The target is bacterial glucose-1-phosphate thymidylyltransferase.

Target sequence: MIVLWFLGDNIFYGHDLPKLMDVAVNKESGATVFAYHVNDPERYGVVEFDKNGTAISLEEKPLQPKSNYAVTGLYFYDNDVVEMAKNLKPSARGELEITDINRIYMEQGRLSVAMMGRGYAWLDTGTHQSLIEASNFIATIEERQGLKVSCPEEIAFRKGFIDAEQVKVLAEPLKKNAYGQYLLKMIKGD

Starting binder sequence: GFLRLRAFEVREPDGELRVRLQLVMDQYRVKSMRRKSSNRAEVVLYNTRTGKDIPLLLIYQPR

Structure prediction before any mutation:
């Protein structure tokens, strides 16, 4: 059984994203994480590569990052991760550090790091400002590239993955902006 | 494609707060989801490209 582990609220967009996901969910053993080039790597877990593209170090929120490649908040593990998580010592704050799990896989030679290159977007929507930036990015992509990036909550609702009450809960923190107002209007007006 | 992963709190009619997990992926549909704990769910995804069911364990961790 594959374990899909995620941190916070994350949005990913990219043409080949379905193929990256297929590779990750069909991997029989080991771990797959994703690397994304950022200007502020000190905010994240940072992966360093050798000349062959092999991950050689992982550091959580380093003061002096060894690369600009952040590990995104999306992790695929084999079932060994369940036991690894039980055996990890909590951080000084009593929290499990996902970077420690990834380091174990790396040291075993079982960590695969997939590159989310320049055709991908990773948006951390954990704050109101980050959500505004994500919404602006989606609107810009739709305008500049002629693509329609559908509202994910609407897609989930129309496909039956979530119901109207779940949409209402998702929209509540956003009710003062056009995105949230669209969601609330959608569930009322059919 | 598009992928969103989210966890959020819902107050149930009995007054209890529960964490619900959201997974939206272009090529996958959630066929079933069974909660195991406050931050874990067993999920069966249906891959619309291959027609296969994919069982997985979903784990949420707050940032």
């Amino acid at each position: 059984m594959i374990v899909l582990w995620f941190l916070g609220d994350n949005i990913f967009y990219g043409h080949d994203l379905p193929k990256l996901m297929d590779v990750a969910v069909n991997k029989e053993s080991g771990a797959t994480v994703f690397a994304y080039h950022v200007n502020d790597p000190e905010r994240y877990g940072v992966v360093e590569f050798d000349k062959n593209g092999t991950a050689i170090s992982l550091e959580e929120k380093p003061l002096q990052p060894k690369s600009n490649y952040a590990v995104t908040g999306l992790y695929f593990y084999d079932n060994d991760v369940v036991e690894m998580a039980k055996n990890l010592k909590p951080s000084a704050r009593g929290e499990l550090e996902i970077t420690d799990i990834n380091r174990i896989y790396m040291e075993q030679g079982r960590l695969s790091v997939a590159m989310m290159g320049r055709g991908y977007a990773w948006l951390d929507t954990g704050t109101h400002q980050s959500l505004i930036e994500a919404s602006n990015f989606i609107a810009t992509i739709e305008e500049r590239q002629g693509l329609k990036v559908s509202c994910p909550e609407e897609i989930a609702f129309r496909k039956g993955f979530i119901d109207a009450e779940q949409v209402k809960v998702l929209a509540e923190p956003l009710k003062k902006n056009a995105y949230g107002q669209y969601l609330l209007k959608m569930i009322k007006g059919d | 494609g598009f992928l969103r992963l989210r966890a959020f709190e819902v107050r149930e009619p009995d007054g209890e707060l529960r964490v619900r997990l959201q997974l939206v992926m272009d090529q996958y549909r959630v066929k079933s989801m069974r909660r195991k704990s406050s931050n874990r769910a067993e999920v069966v995804l249906y891959n619309t490209r291959t027609g296969k069911d994919i069982p997985l364990l979903l784990i949420y961790q707050p940032r």

All structures and binding outcomes here are computed predictions, not measurements.

## Mutant 1: L5K/L57N

Predicted affinity following L5K/L57N, relative to the starting binder, decreases sharply. In the starting design, binder L5 in strand 1 packs against target L4, F6 and L74, while binder L57 in strand 5 pairs with the backbone of target I2 and L4 and touches V3. The mutant has no reliable placement. Polar groups probably suit these greasy surfaces poorly, though either replacement could be responsible.

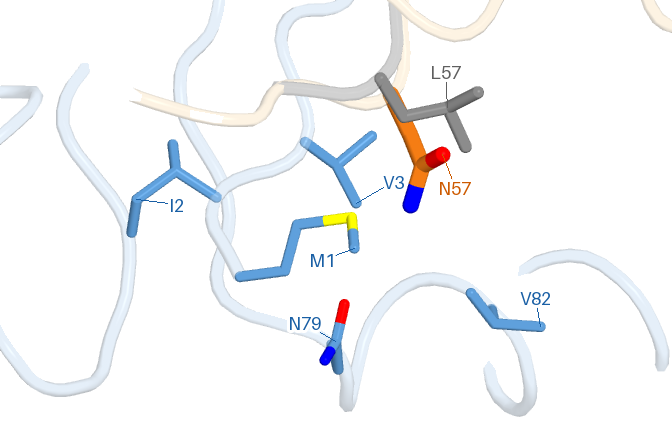
L57N near target M1, I2 and V3, with the old side chain gray, the new one orange and target residues blue. Here and below, any dashes link polar atoms that lie close in one sampled model; a bond that most other predictions lack is treated as absent in the text.

## Mutant 2: L58H

With L58H introduced, computed affinity falls steeply. Histidine meets target L4 and F6, as leucine does in strand 5, but binder L5 loses contact with target L4. The polar ring may disturb this hydrophobic cluster.

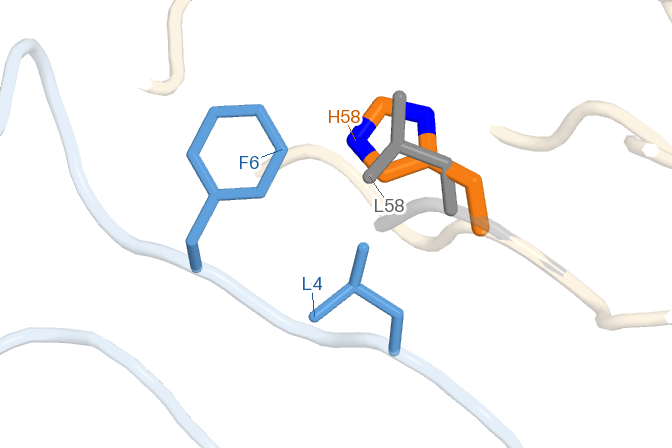
L58H beside target L4 and F6.

## Mutant 3: Y28R/N47R/Y60M/Q61I

Predicted binding, given Y28R/N47R/Y60M/Q61I, drops markedly. In the current lead, binder Y28 and N47 hydrogen-bond to target D22, binder Y60 lies against target F6 and G8, and binder Q61 hydrogen-bonds to target W5 and the L96 backbone. Isoleucine cannot make those side-chain bonds, but with the mutant's position uncertain, no single cause emerges.

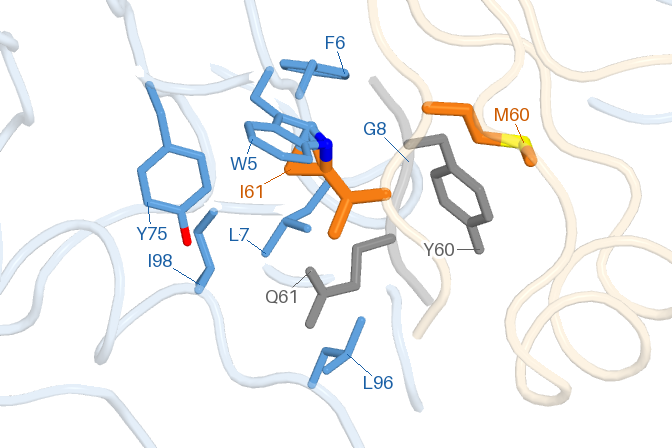
Q61I and Y60M near target W5, F6, G8 and L96.

## Mutant 4: V30Y/Q61N

Modelled affinity following V30Y/Q61N decreases greatly, and no dependable complex forms. Binder V30 only grazes target F161, so tyrosine might crowd that spot. Asparagine keeps the amide of binder Q61 but may be too short to bridge target W5 and L96.

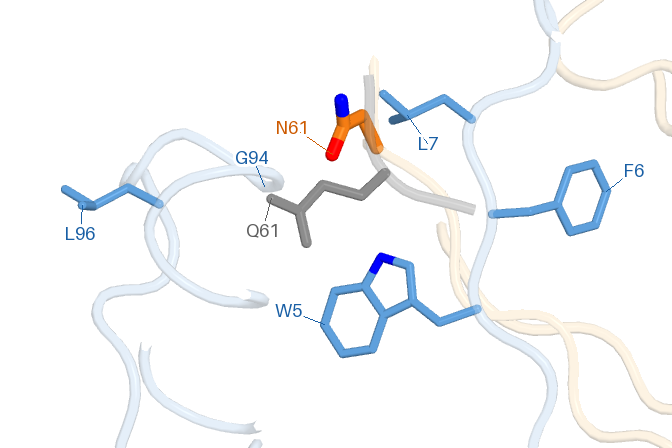
Q61N near target W5, L7 and L96.

## Mutant 5: L3V/E9Y/L56F/Q61D

With L3V/E9Y/L56F/Q61D introduced, predicted affinity falls a long way. Binder L3 normally packs against target F12, M21 and L74, and binder L56 against target L4, while binder E9 has no stable partner. Aspartate at 61 could not donate a hydrogen bond to a backbone carbonyl. The mutant's pose is unresolved, and the effects cannot be separated.

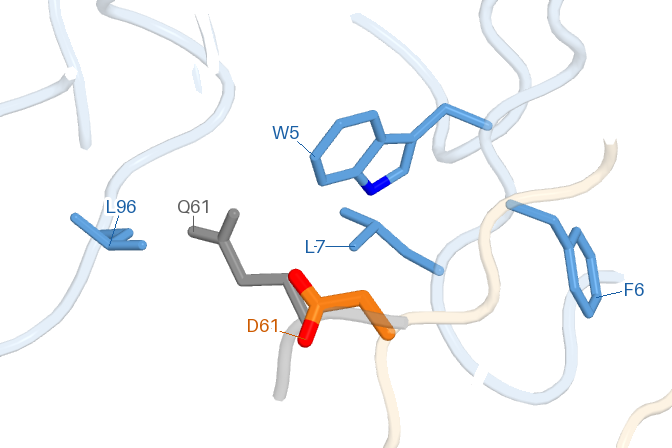
Q61D near target W5, F6 and L96.

## Mutant 6: I54S/Q61D

Computed binding, given I54S/Q61D, drops heavily, again without a trustworthy pose. Serine offers less surface than binder I54 presents to target V25, and aspartate brings a charge close to target W5 and L7. Either could contribute.

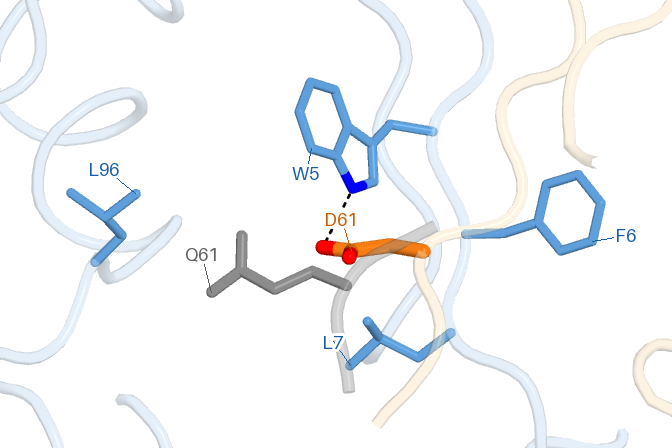
Q61D beside target W5, L7 and L96.

## Mutant 7: L56Y

Predicted affinity following L56Y decreases sharply. Binder L56 rests on target L4, whereas the tyrosine mutant cannot be placed with confidence. A broad, rigid ring probably fits this part of strand 5 badly.

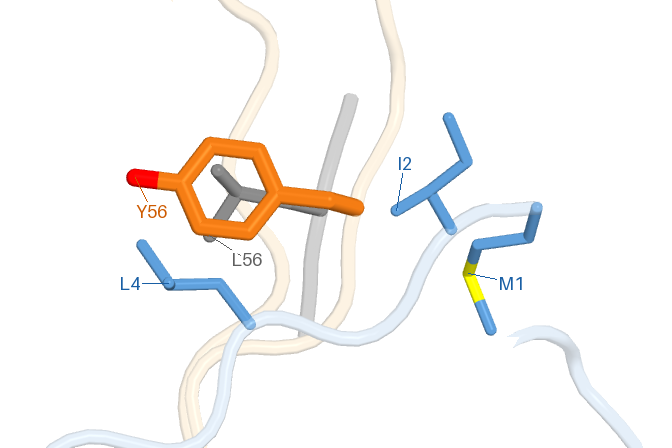
L56Y near target M1, I2 and L4.

## Mutant 8: V24Y

With V24Y introduced, modelled affinity holds about steady, and the replacement is not kept. Binder V24 in strand 2 skims target P152 and A156, and tyrosine merely brushes target K148. Binder M25 and Y28 gain some packing, with no clear benefit. Position 24 appears peripheral.

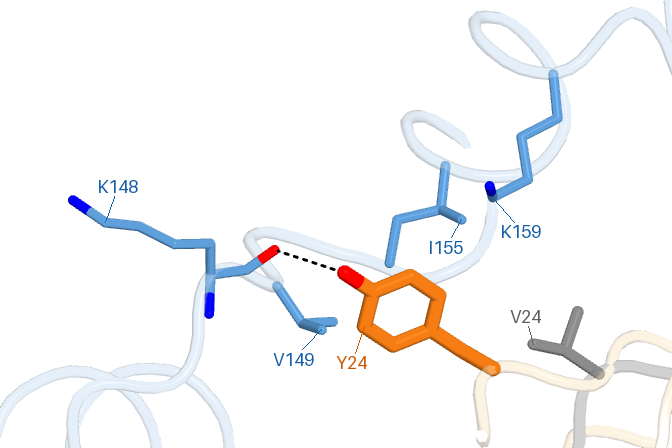
V24Y near target K148, V149 and I155, with the old binder laid onto the new pose.

## Mutant 9: Y60N

Predicted binding, given Y60N, rises. Tyrosine packs against target F6 and G8, whereas asparagine keeps the F6 contact and hydrogen-bonds to that residue's backbone. Binder R63 now touches target G8, although binder Q61 loses its backbone bond there. A short amide seems well matched to the exposed backbone near the end of strand 5. This mutant becomes the current lead.

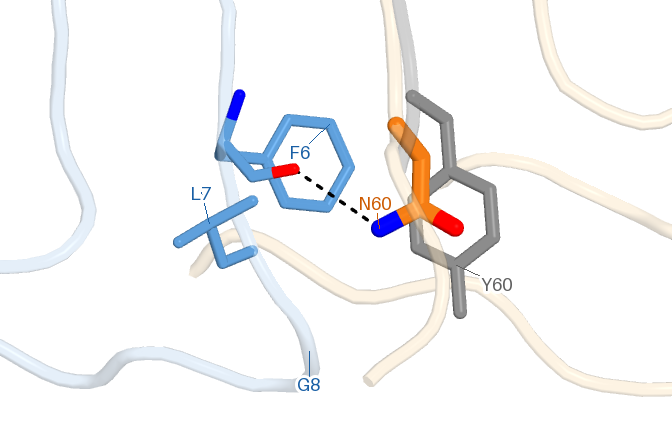
Y60N beside target F6, L7 and G8.

## Mutant 10: F2L/R4F

Computed affinity following F2L/R4F increases over the current lead. In strand 1, leucine at 2 gives up target I11, Y13 and I138, keeps P152, and reaches I155 and F161. Phenylalanine at 4 sacrifices arginine's salt bridge to target D9 but extends its packing from I11 and L131 to P152 and E153. The backbone of binder A7 also bonds to target D9. Better hydrophobic coverage may outweigh the lost charge pair, and both replacements are carried forward.

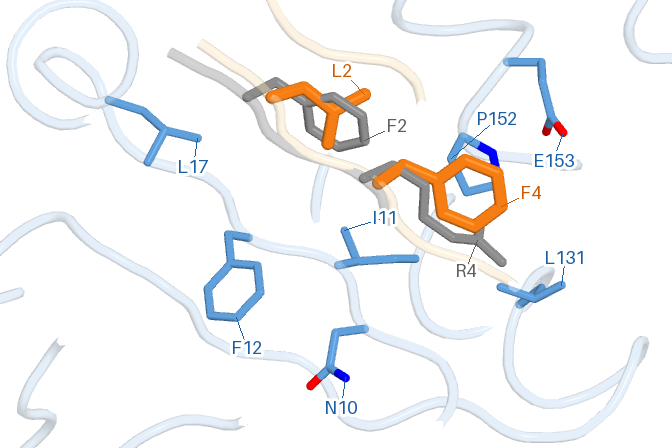
F2L and R4F near target I11, L131, P152 and E153.

## Mutant 11: L3V

With L3V introduced, predicted affinity falls steeply. Binder L3 sits among target F12, L17, M21 and L74, and the mutant finds no convincing position. Shortening this side chain may leave a gap, given the present neighbouring residues.

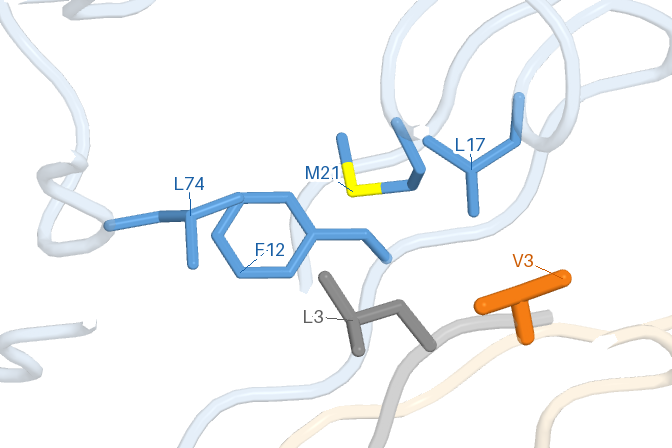
L3V near target F12, L17, M21 and L74, with the mutant laid onto the earlier design's pose.

## Mutant 12: F4W/A7N/Y28W/Q61M

Modelled binding, given F4W/A7N/Y28W/Q61M, drops greatly. Tryptophan at 4 gains target I138 but leaves L131 and E153, while binder N7 retains the backbone bond to target D9. Binder W28 and M61 pack against the target but forfeit hydrogen bonds to its D22, W5 and L96. The added packing may not repay those polar losses.

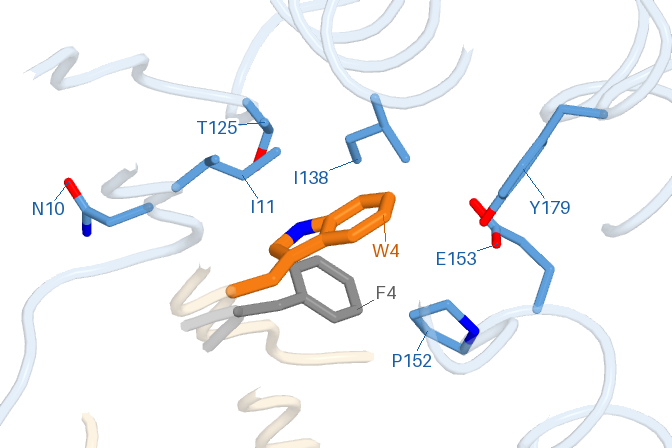
F4W near target I11, I138 and P152.

## Mutant 13: L3V/L5V/S38D/L56M

Predicted affinity following L3V/L5V/S38D/L56M increases. Binder V3 keeps target F12, L17 and M21 but releases L74, which binder V5 picks up, along with N10, as it leaves target L4. Flexible methionine at 56 touches target I2 as well as L4. Loop position 38 has no lasting contact before or after.

Since L3V alone is strongly unfavourable in the model, its effect depends on context, and repacking by binder V5 is a plausible compensation. All four replacements enter the current lead.

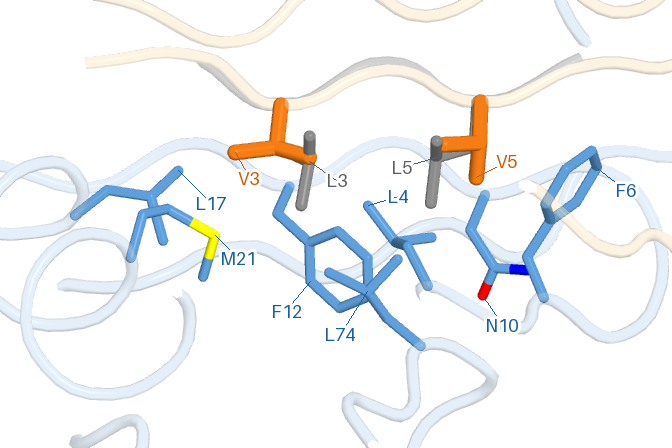
L3V and L5V among target F6, F12, M21 and L74.

## Mutant 14: I54T

With I54T introduced, computed affinity is essentially unchanged. Threonine, branched like isoleucine, still packs against target V25, so a modest side chain seems sufficient here. The current lead retains isoleucine.

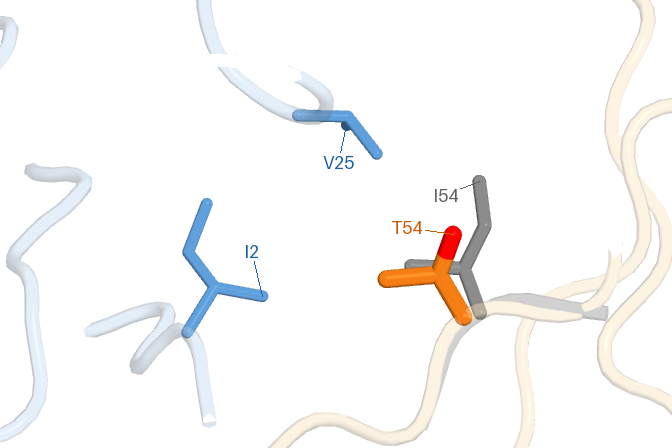
I54T near target I2 and V25.

## Mutant 15: L21W/V24M/I59Y/P62T

Predicted binding, given L21W/V24M/I59Y/P62T, drops markedly. Binder W21 still meets target F6, binder M24 reaches target A156, and binder T62 loses proline's faint contacts. Tyrosine at 59 preserves strand pairing and contact with target W5 but abandons V3. Binder L58 also loses target F6, suggesting that the added bulk disrupts packing along strand 5.

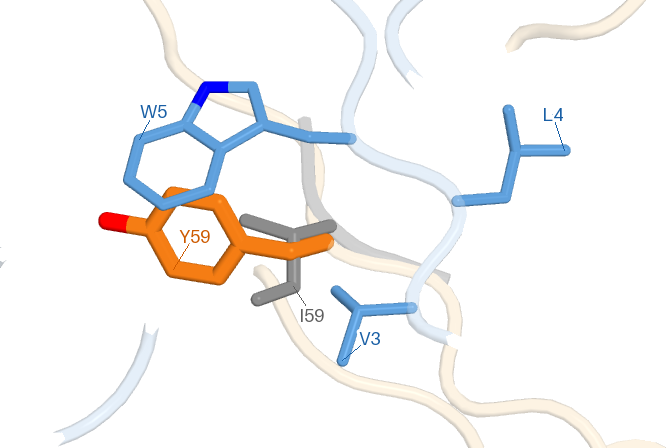
I59Y beside target V3, L4 and W5.

## Mutant 16: R6K/R49S/I54A/N60Q

Modelled affinity following R6K/R49S/I54A/N60Q decreases sharply. Lysine at 6 gains a salt bridge to target D9, but serine at 49 loses one to target D22. Alanine at 54 scarcely reaches target V25, and the longer glutamine at 60 misses the target F6 backbone bond. Binder V5 also loses packing. Together, these losses probably outweigh the gain.

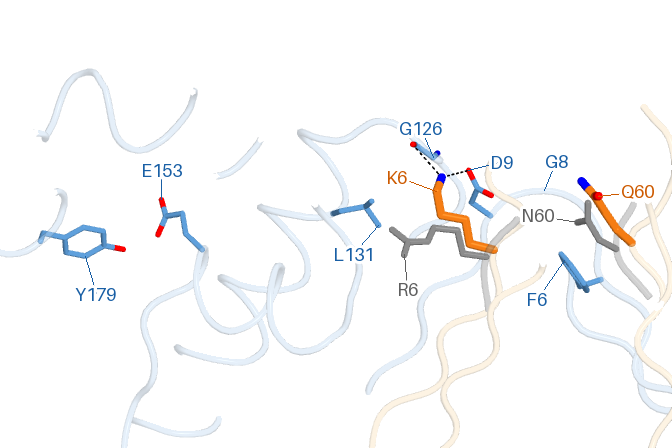
R6K and N60Q near target F6, G8 and D9.

## Mutant 17: M25L

With M25L introduced, predicted affinity falls steeply. Methionine reaches from binder strand 2 to target M21 and F76, whereas leucine only grazes target L4. Binder L58 also loses target F6, and new polar contacts to target D9 and D22 do not compensate. The site appears to need length and flexibility as well as hydrophobicity.

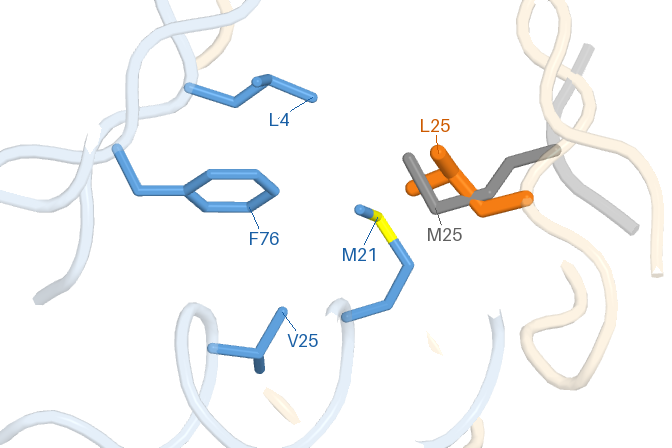
M25L near target L4, M21 and F76.

## Mutant 18: R63E

Computed binding, given R63E, drops. The binder's terminal arginine lies against target G8, while glutamate makes only glancing contact with L7 and G8. Repulsion from nearby target D9, E95 and D124 is a possible cause. Binder V5 also loses target N10 and L74, for no evident reason.

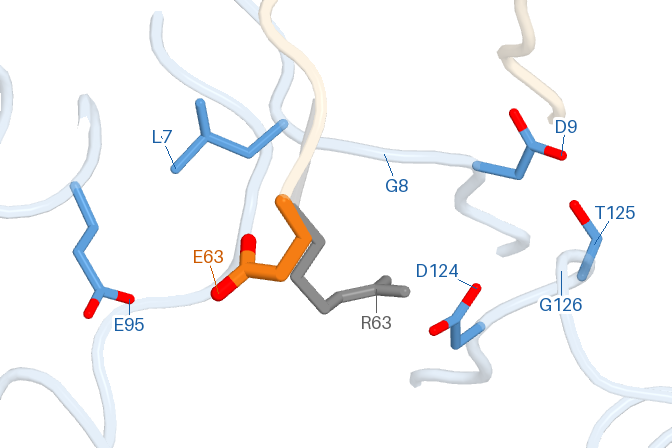
R63E near target G8, D9, E95 and D124.

## What the target favours

The best design is mutant 13, which carries F2L/L3V/R4F/L5V/S38D/L56M/Y60N. Its modelled interface is confident, and its predicted binding is far stronger than that of the starting binder.

Final binder sequence: GLVFVRAFEVREPDGELRVRLQLVMDQYRVKSMRRKSDNRAEVVLYNTRTGKDIPMLLINQPR

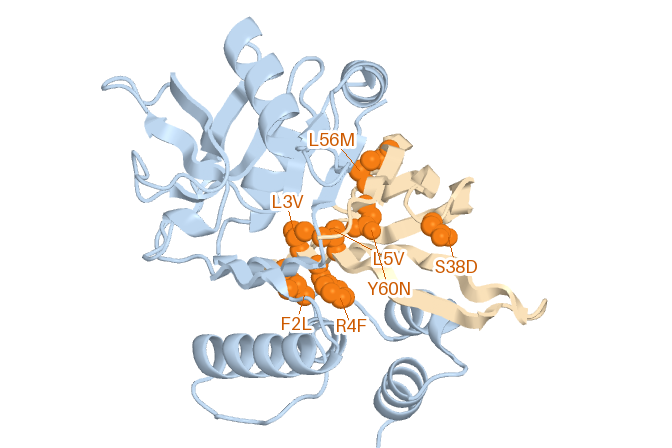
The final complex, with the target pale blue, the binder pale orange and side chains that differ from the start shown as orange spheres.

The predictions favour two binder strands that pair with the target's backbone: strand 1 along target N10 to G14, and strand 5 along target I2 to G8. Their packing works best with aliphatic residues at binder positions 3, 5 and 56 to 59, with 3 and 5 chosen together. Leucine at 2 and phenylalanine at 4 jointly suit the surface around target I11, L131, P152 and F161, and methionine at 25 reaches target M21 and F76.

Among polar groups, the models favour asparagine at binder position 60 for the target F6 backbone and a basic rather than acidic residue at 63. They also support retaining binder Q61 for target W5 and L96, and binder Y28 and R49 for target D22, although these are only tested in combinations. Binder position 24 tolerates tyrosine, and 54 threonine.

The predictions argue against polar side chains in the hydrophobic cluster, an aromatic ring at binder position 56, leucine at 25, and shortening position 3 on its own.